# Side-chain replacements in a nanobody designed against a TIGR01244 family protein

The target was a TIGR01244 family protein from Hyphomicrobiales.

Target sequence: MDIKQIDDCFSTTGQIRPEQVEALAAEGYRLIVCNRPDGEDAGQPAFAEIAEAASKAGISAVHIPMTGAPTGAQVDALRNAMAGVDGKILGYCRSGARSQKIHAALND

Starting nanobody, numbered sequentially along the chain: EVQLVESGGGLVQAGGSLRLFCAASGFTLDDLLAAWLRQAPGKRREWVALINKDGGTRYADSVKDRFTISRDNAKNTVSLQMNSLKPEDTAIYFCARQGVYYGRLWGQGTQVTVSS

The two are predicted to dock like this:
Amino acid sequence: MDIKQIDDCFSTTGQIRPEQVEALAAEGYRLIVCNRPDGEDAGQPAFAEIAEAASKAGISAVHIPMTGAPTGAQVDALRNAMAGVDGKILGYCRSGARSQKIHAALND
Amino acid sequence: EVQLVESGGGLVQAGGSLRLFCAASGFTLDDLLAAWLRQAPGKRREWVALINKDGGTRYADSVKDRFTISRDNAKNTVSLQMNSLKPEDTAIYFCARQGVYYGRLWGQGTQVTVSS
């Protein structure tokens, strides 16, 4: 799993699997942000599967699916999700690129 | 040591005003986004206001037109002027900077209590 650290609280990666969530929680991640719409690729875990694994691991997950540039509403949703979290945050999509773009927009 | 220290909170009547201050030490705020967050009893922490390095500001809808964030780079501080205060503004207010703005706070915050 290629996690790219963006700042001291936020990192990005490509698609994760439900089986990886407990290890992420053990590493200090407290919020998982999915920027990937369901059904992009065959065999892609649904966000609901990631959210269930997060709940079992005692951490939060939020779905902010993006197909292009982030909208103001999507950026506000991310701000609200992150404000309630005391710990590391992992954004993911297919490659991590959409998660990096929405993070960059937080400073707008 | 890197620290953000909040001050200026207190008890105020509804309709009144308070000014909060955030002092940074161990680093310079000049090039950073700074923010105020708040947490009311029994509620999740929410963002309130932010100011970017260029002086641009953004506010949560609930405080827009009543609160003003500003920075003083010479004093390495950020402040929040709060006017027309309402009981729903009662909360602990936290200062944050880019990179830790969303999940990590360096002080205990400053309590604001607005009575009717």
């Amino acid at each position: 799993m290629d996690i790219k650290q963006i700042d001291d609280c936020f990192s990005t990666t490509g698609q994760i699997r439900p089986e990886q969530v407990e290890a992420l929680a053990a590493e200090g991640y407290r919020l998982i942000v999915c920027n990937r719409p369901d059904g992009e690729d065959a065999g892609q875990p649904a966000f609901a599967e990631i959210a269930e694994a997060a709940s079992k691991a005692g951490i939060s997950a939020v779905h902010i699916p993006m197909t292009g540039a982030p909208t103001g509403a999507q950026v506000d949703a991310l701000r609200n999700a992150m404000a309630g979290v005391d710990g590391k945050i992992l954004g993911y999509c297919r490659s991590g690129a959409r998660s990096q773009k929405i993070h960059a927009a937080l400073n707008d | 040591e890197v620290q953000l220290v909040e001050s200026g909170g207190g008890l105020v009547q509804a309709g009144g005003s308070l000014r909060l201050f955030c002092a940074a030490s161990g680093f310079t705020l000049d090039d950073l986004l700074a923010a105020w967050l708040r947490q009311a009893p029994g509620k999740r922490r929410e963002w309130v206001a932010l100011i970017n390095k260029d002086g641009g500001t953004r506010y949560a809808d609930s405080v827009k037109d009543r609160f003003t964030i500003s920075r003083d780079n010479a004093k390495n501080t950020v402040s929040l002027q709060m006017n027309s205060l309402k009981p729903e503004d009662t909360a602990i207010y936290f200062c944050a900077r880019q990179g830790v703005y969303y999940g990590r706070l360096w002080g205990q915050g400053t309590q604001v209590t607005v009575s009717s």

All structures and outcomes reported here were predicted by a structural model, and none was verified by experiment.

Round 1. R97V exchanged an arginine at the base of the binder's CDR3 for a small, branched hydrophobic residue. The starting design could not be placed reliably on the target, so R97 had no assignable contacts. The variant ranked about level with the start, which remained the current lead. Its placement was equally uncertain, leaving the role of this position open.

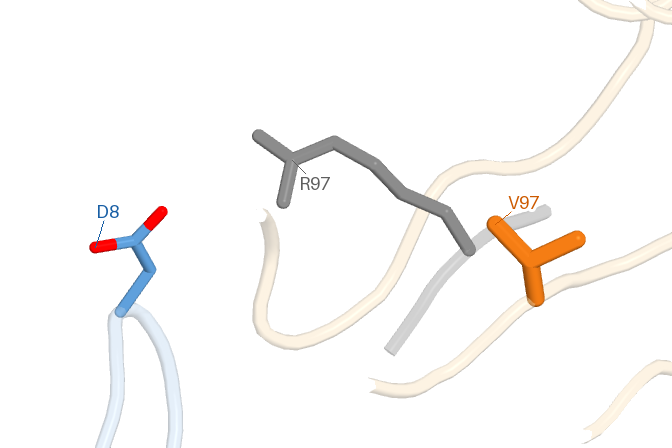
The R97V replacement near target D8, with the old side chain in gray, the new one in orange and the target residue in blue. Dashes in these pictures mark polar contacts in a single prediction; a bond that most other predictions lack is treated as absent in the text.

Round 2. R58L put an uncharged leucine in place of a CDR2 arginine whose partners were likewise undefined. The replacement was computed to be unfavorable and was dropped. The model again settled on no dependable binding mode, so contacts could not explain the decline.

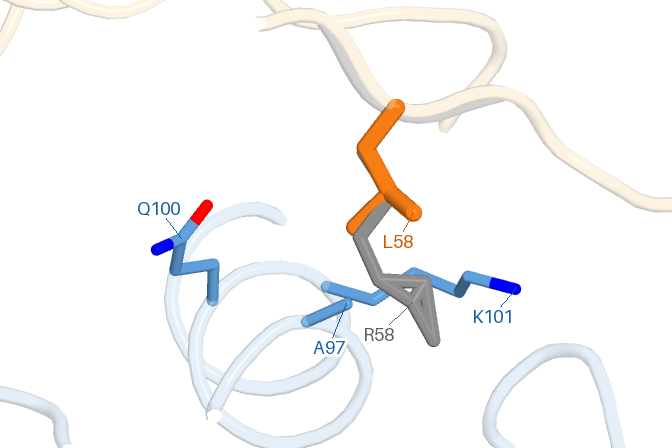
R58L with target A97, Q100 and K101, the old binder superimposed on the variant's pose.

Round 3. The same arginine, still without known contacts, was changed by R58Q to a residue that is long and polar but neutral. This variant was less likely to bind, by the model, and the starting design was kept. No trustworthy complex emerged. Since a hydrophobic and a polar substitute had both fallen short, the charge or reach of arginine may have mattered.

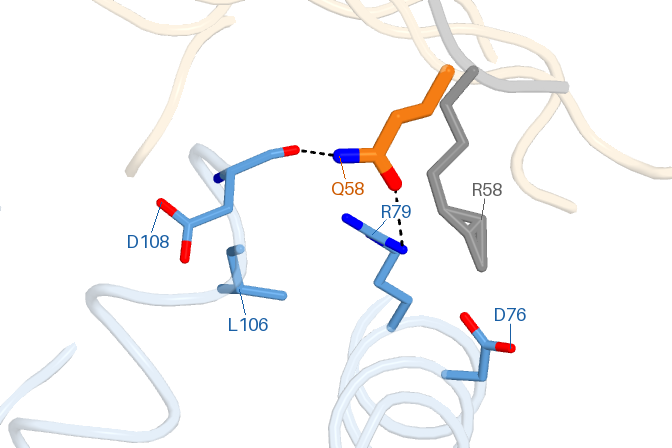
R58Q shown with target D76, R79, L106 and D108.

Round 4. Y101R replaced a CDR3 tyrosine, for which no contacts could be assigned, with a flexible, positively charged side chain. The design ranked higher and became the current lead. It now had a well-defined position on the target, although R101 only grazed target D8. A general attraction to that acidic loop may have helped, but so marginal a contact did not fully explain the gain.

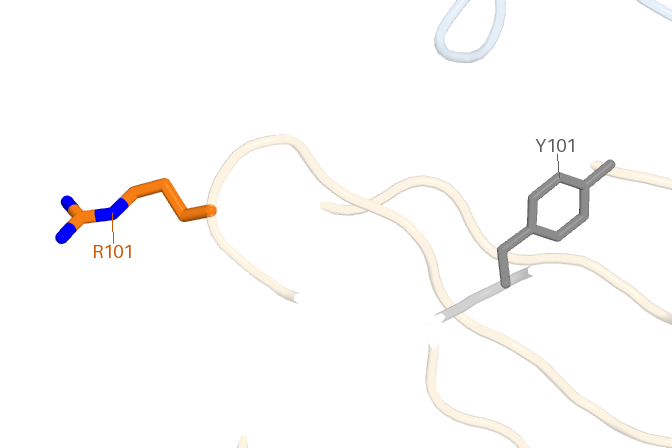
Y101R, with the old binder overlaid on the new pose and no target residue near enough to draw.

Round 5. R104V shortened a CDR3 arginine that lay against target C9 and M82 and hydrogen-bonded to the target backbone at M82, V85 and G87. The result was far inferior by the score and was discarded. With V104, the model could no longer position the binder with confidence. Valine has neither the length of arginine nor its side-chain hydrogen-bond donors, which suggested that R104 anchored CDR3 to the target.

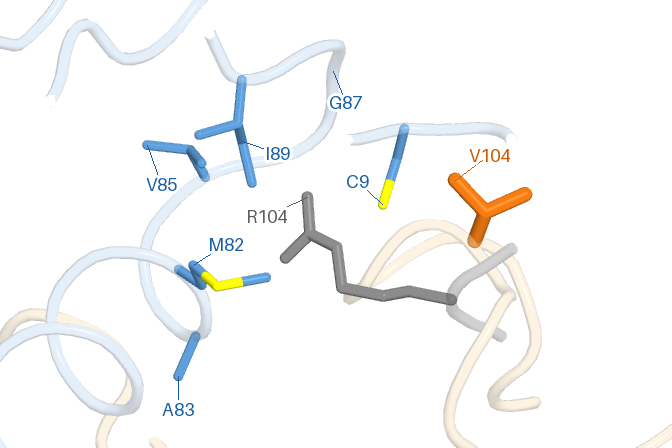
R104V laid onto the earlier design's pose, among target C9, M82, A83, V85, G87 and I89.

Round 6. In CDR2, L50N swapped a leucine resting against target R79 for a polar residue of similar size. The model rated this design far more likely to bind, and it became the current lead, carrying Y101R+L50N. N50 still rested against R79, and the new contacts arose elsewhere: binder N52 met target D108, while binder R44 and R58 hydrogen-bonded to the backbone of target N80 and G72, respectively. A compact amide probably suited the charged surroundings of R79 better than leucine did, letting neighboring residues settle onto the target.

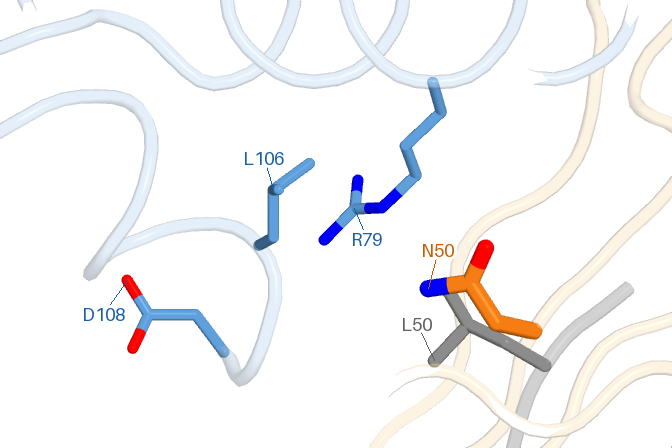
L50N beside target R79, L106 and D108.

Round 7. R58S trimmed the CDR2 arginine to serine. In the current lead, R58 touched target G72, hydrogen-bonded to its backbone and formed a salt bridge with target D76, while sitting close to the like charge of target R79. The variant ranked far lower and was not retained. S58 merely brushed target R79 and D108, binder W47 lost its packing against target N80, and binder D61 came near the similarly negative D76. The interactions of the arginine evidently outweighed any repulsion from R79.

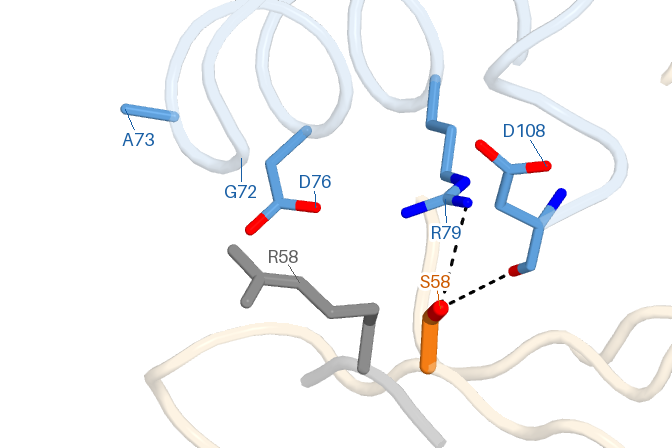
R58S with target G72, A73, D76, R79 and D108.

Round 8. L33V made a CDR1 side chain that contacted target N107 smaller by one carbon. The replacement was predicted to strengthen binding, and the current lead became Y101R+L50N+L33V. V33 kept the contact with N107, and the backbone of binder G103 gained a hydrogen bond to target D8. The smaller residue may have allowed the binder's loops to seat more comfortably, although the contacts did not establish this.

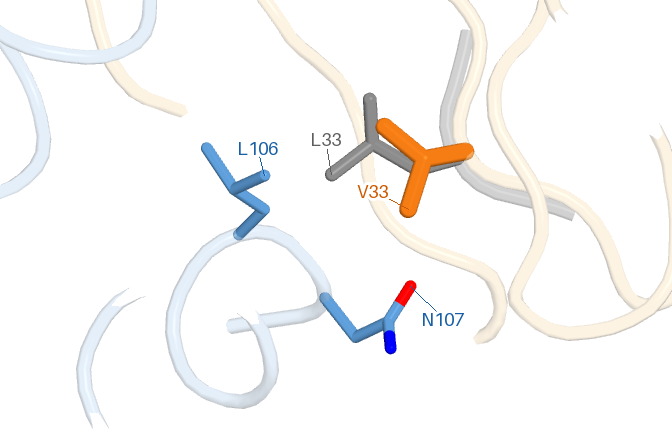
L33V next to target L106 and N107.

Round 9. N52E lengthened the CDR2 residue that lay against target D108 and gave it a negative charge. It was computed to be strongly unfavorable, so N52 stayed. E52 did form a salt bridge with target R79, but it also remained against D108. Holding a carboxylate beside an acidic residue, and partly removing it from water, plausibly cost more than the new ion pair returned.

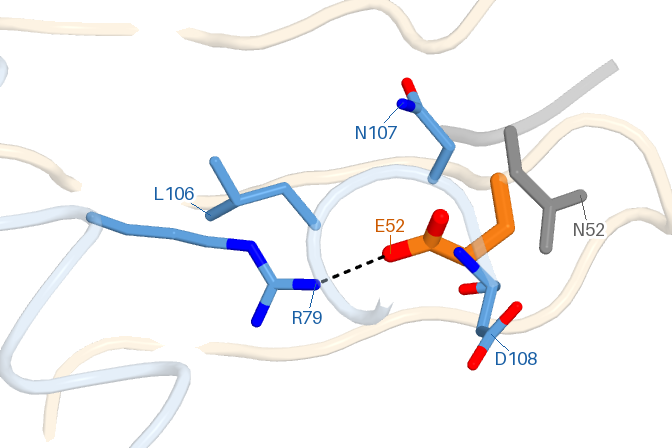
N52E among target R79, L106, N107 and D108.

Round 10. N50W introduced a bulky indole where the binder's asparagine met target R79. By the score, the variant was far inferior to the current lead, which was kept. W50 pressed against target R79 and L106 and hydrogen-bonded to the L106 backbone. Elsewhere, binder W47 and R58 lost their packing against target N80 and G72, respectively, and the bond from binder G103 to target D8 disappeared. The large ring seemed to win local contacts by displacing other parts of the interface.

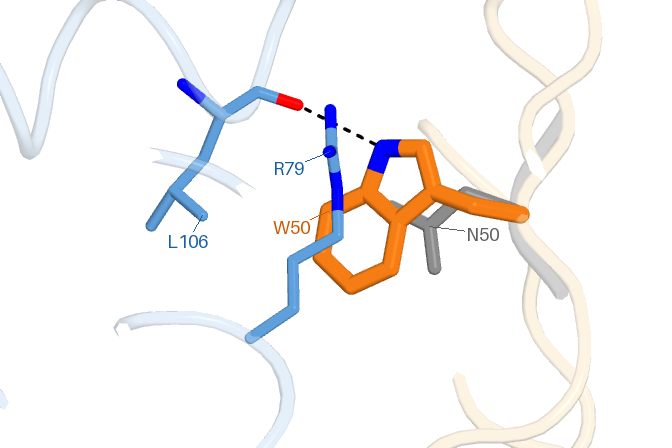
N50W alongside target R79 and L106.

Round 11. R58S was tried again, now in the design containing V33, where R58 still engaged target G72 and D76. The replacement was predicted to weaken binding and was set aside. This time S58 hydrogen-bonded to target R79, while binder G103 lost its bond to target D8. The bond to R79 may explain why the penalty was milder than in round 7, but it apparently could not make up for the missing salt bridge and backbone contact.

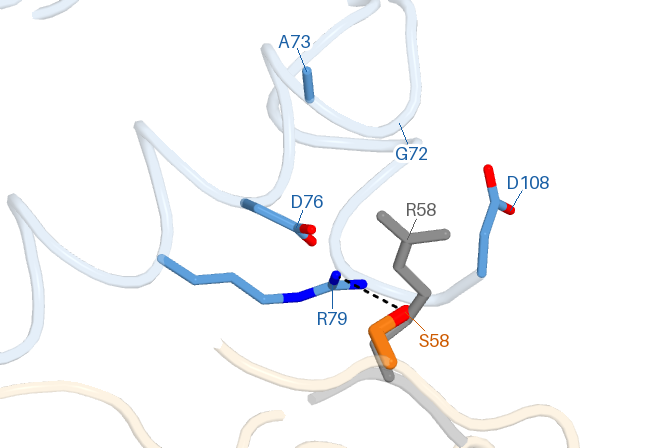
R58S in the V33 background, with target G72, A73, D76, R79 and D108.

Round 12. With N50Y, the binder asparagine adjoining target R79 gave way to an aromatic ring bearing a hydroxyl. The design ranked far below the current lead and was dropped. Y50 contacted target R79 and D108 and hydrogen-bonded to the D108 backbone, but binder R58 lost its hydrogen bond to target G72, and binder W106 no longer lay against target D86. As with tryptophan, local gains came with losses farther away, implying that the site had little room for a large side chain.

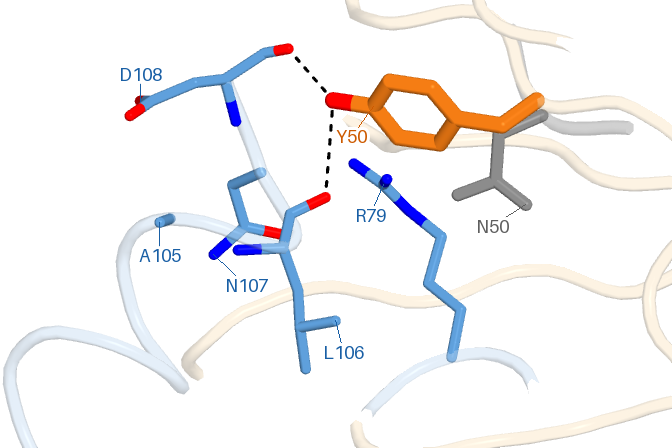
N50Y with target R79, A105, L106, N107 and D108.

Round 13. Y59V removed a CDR2 aromatic ring that made only glancing contact with target D76. The model found the variant less likely to bind, and Y59 was retained. V59 touched D76 just as lightly, so the contacts did not account for the result. The tyrosine may have supported the nanobody's own structure next to R58.

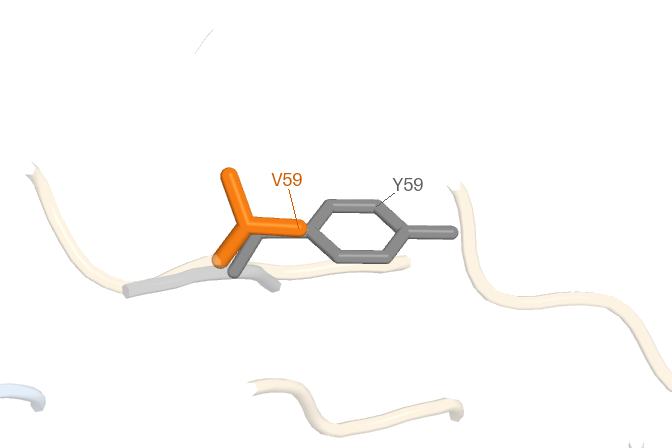
Y59V, with no target residue close enough to be shown.

Round 14. R104F substituted phenylalanine for the CDR3 arginine, which at this stage lay against target C9 and M82 and hydrogen-bonded to the backbone of M82 and V85. The change was computed to be unfavorable and was not carried forward. F104 found no persistent contact with the target, and the bond between binder G103 and target D8 was lost. Taken with R104V, this indicated that a hydrophobic side chain, small or large, was probably no substitute for one able to donate hydrogen bonds to the target backbone.

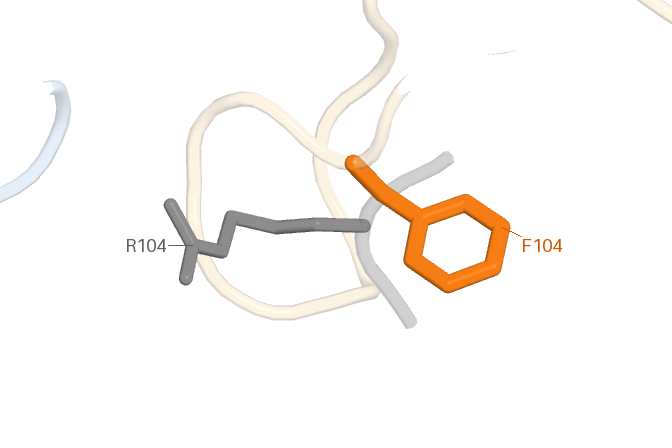
R104F, with the old binder superimposed on the new pose and no target residue within drawing range.

Round 15. Y102W enlarged a CDR3 aromatic residue that only skimmed target D8. The ranking was essentially unchanged, and the current lead stood. W102 had no lasting contact with the target, and both the bond from binder G103 to target D8 and the packing of binder W106 against target D86 were lost. That these losses cost so little suggested that neither contact was decisive by itself, here or in the other rounds in which they changed.

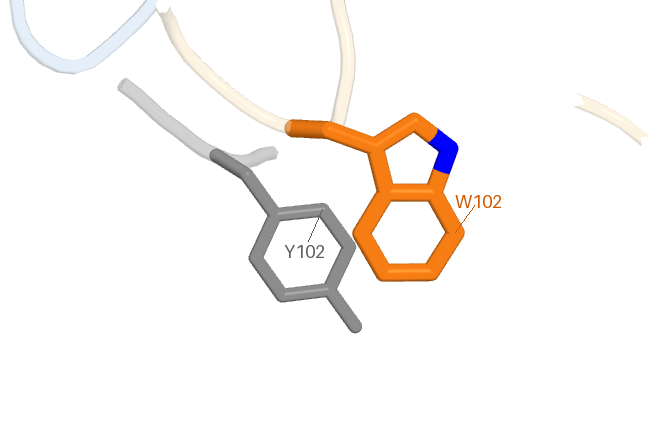
Y102W, with no target residue near enough to appear.

Round 16. R58N placed a short, neutral amide at the binder position where arginine reached the backbone of target G72 and paired with target D76. Predicted binding was much weaker, and the replacement was rejected. N58 leaned on target R79 and binder N50 gained a hydrogen bond to that residue, while binder G103 lost its bond to target D8. Every substitute tried at position 58 had ranked lower, consistent with a need for both the length and the positive charge of arginine.

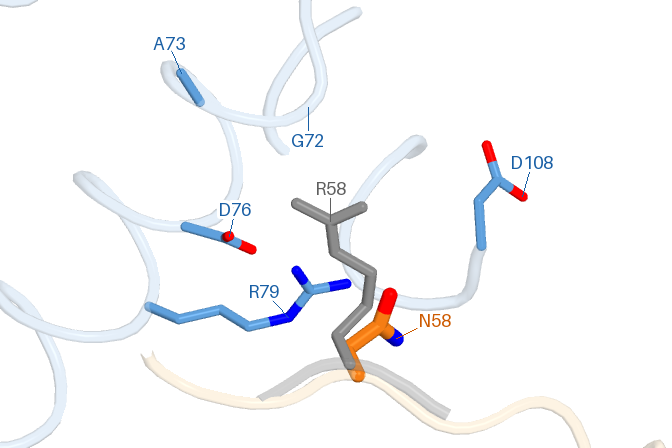
R58N near target G72, A73, D76, R79 and D108.

The best design overall was the one from round 8, L33V+L50N+Y101R. It ranked far higher than the starting nanobody, and its interface was predicted with confidence.

Final sequence: EVQLVESGGGLVQAGGSLRLFCAASGFTLDDLVAAWLRQAPGKRREWVANINKDGGTRYADSVKDRFTISRDNAKNTVSLQMNSLKPEDTAIYFCARQGVRYGRLWGQGTQVTVSS

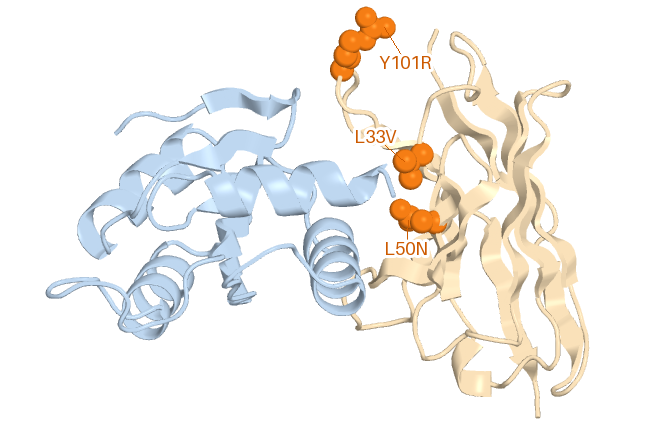
The whole final complex, with the target in pale blue, the binder in pale orange and the side chains changed by L33V+L50N+Y101R as orange spheres.

Against this target, the predictions favored a binder with long, positively charged hydrogen-bond donors at positions 58 and 104. R58 paired with target D76 and bonded to the backbone of G72, while R104 lay against target C9 and M82 and bonded to the backbone of M82 and V85. The binder's framework supplied much of the remaining interface: W47 covered target D76, R79 and N80, L37 met A83, R45 bonded to the A83 backbone and paired with D86, and W106 rested on D86. These framework residues, like binder Q98 against target L106, were never varied, so their importance was inferred from the modelled structure alone.

Near target R79 and the target's C-terminus, the model preferred compact, neutral binder side chains: polar asparagine at positions 50 and 52, and valine over leucine at 33. It also favored arginine at 101 and tyrosine at 59, for reasons their faint contacts left unclear, and accepted either tyrosine or tryptophan at 102. The changes to avoid, according to the predictions, were aromatic bulk at 50, a negative charge at 52 and neutral substitutes for R58 or R104, even where the new side chain made an attractive contact of its own.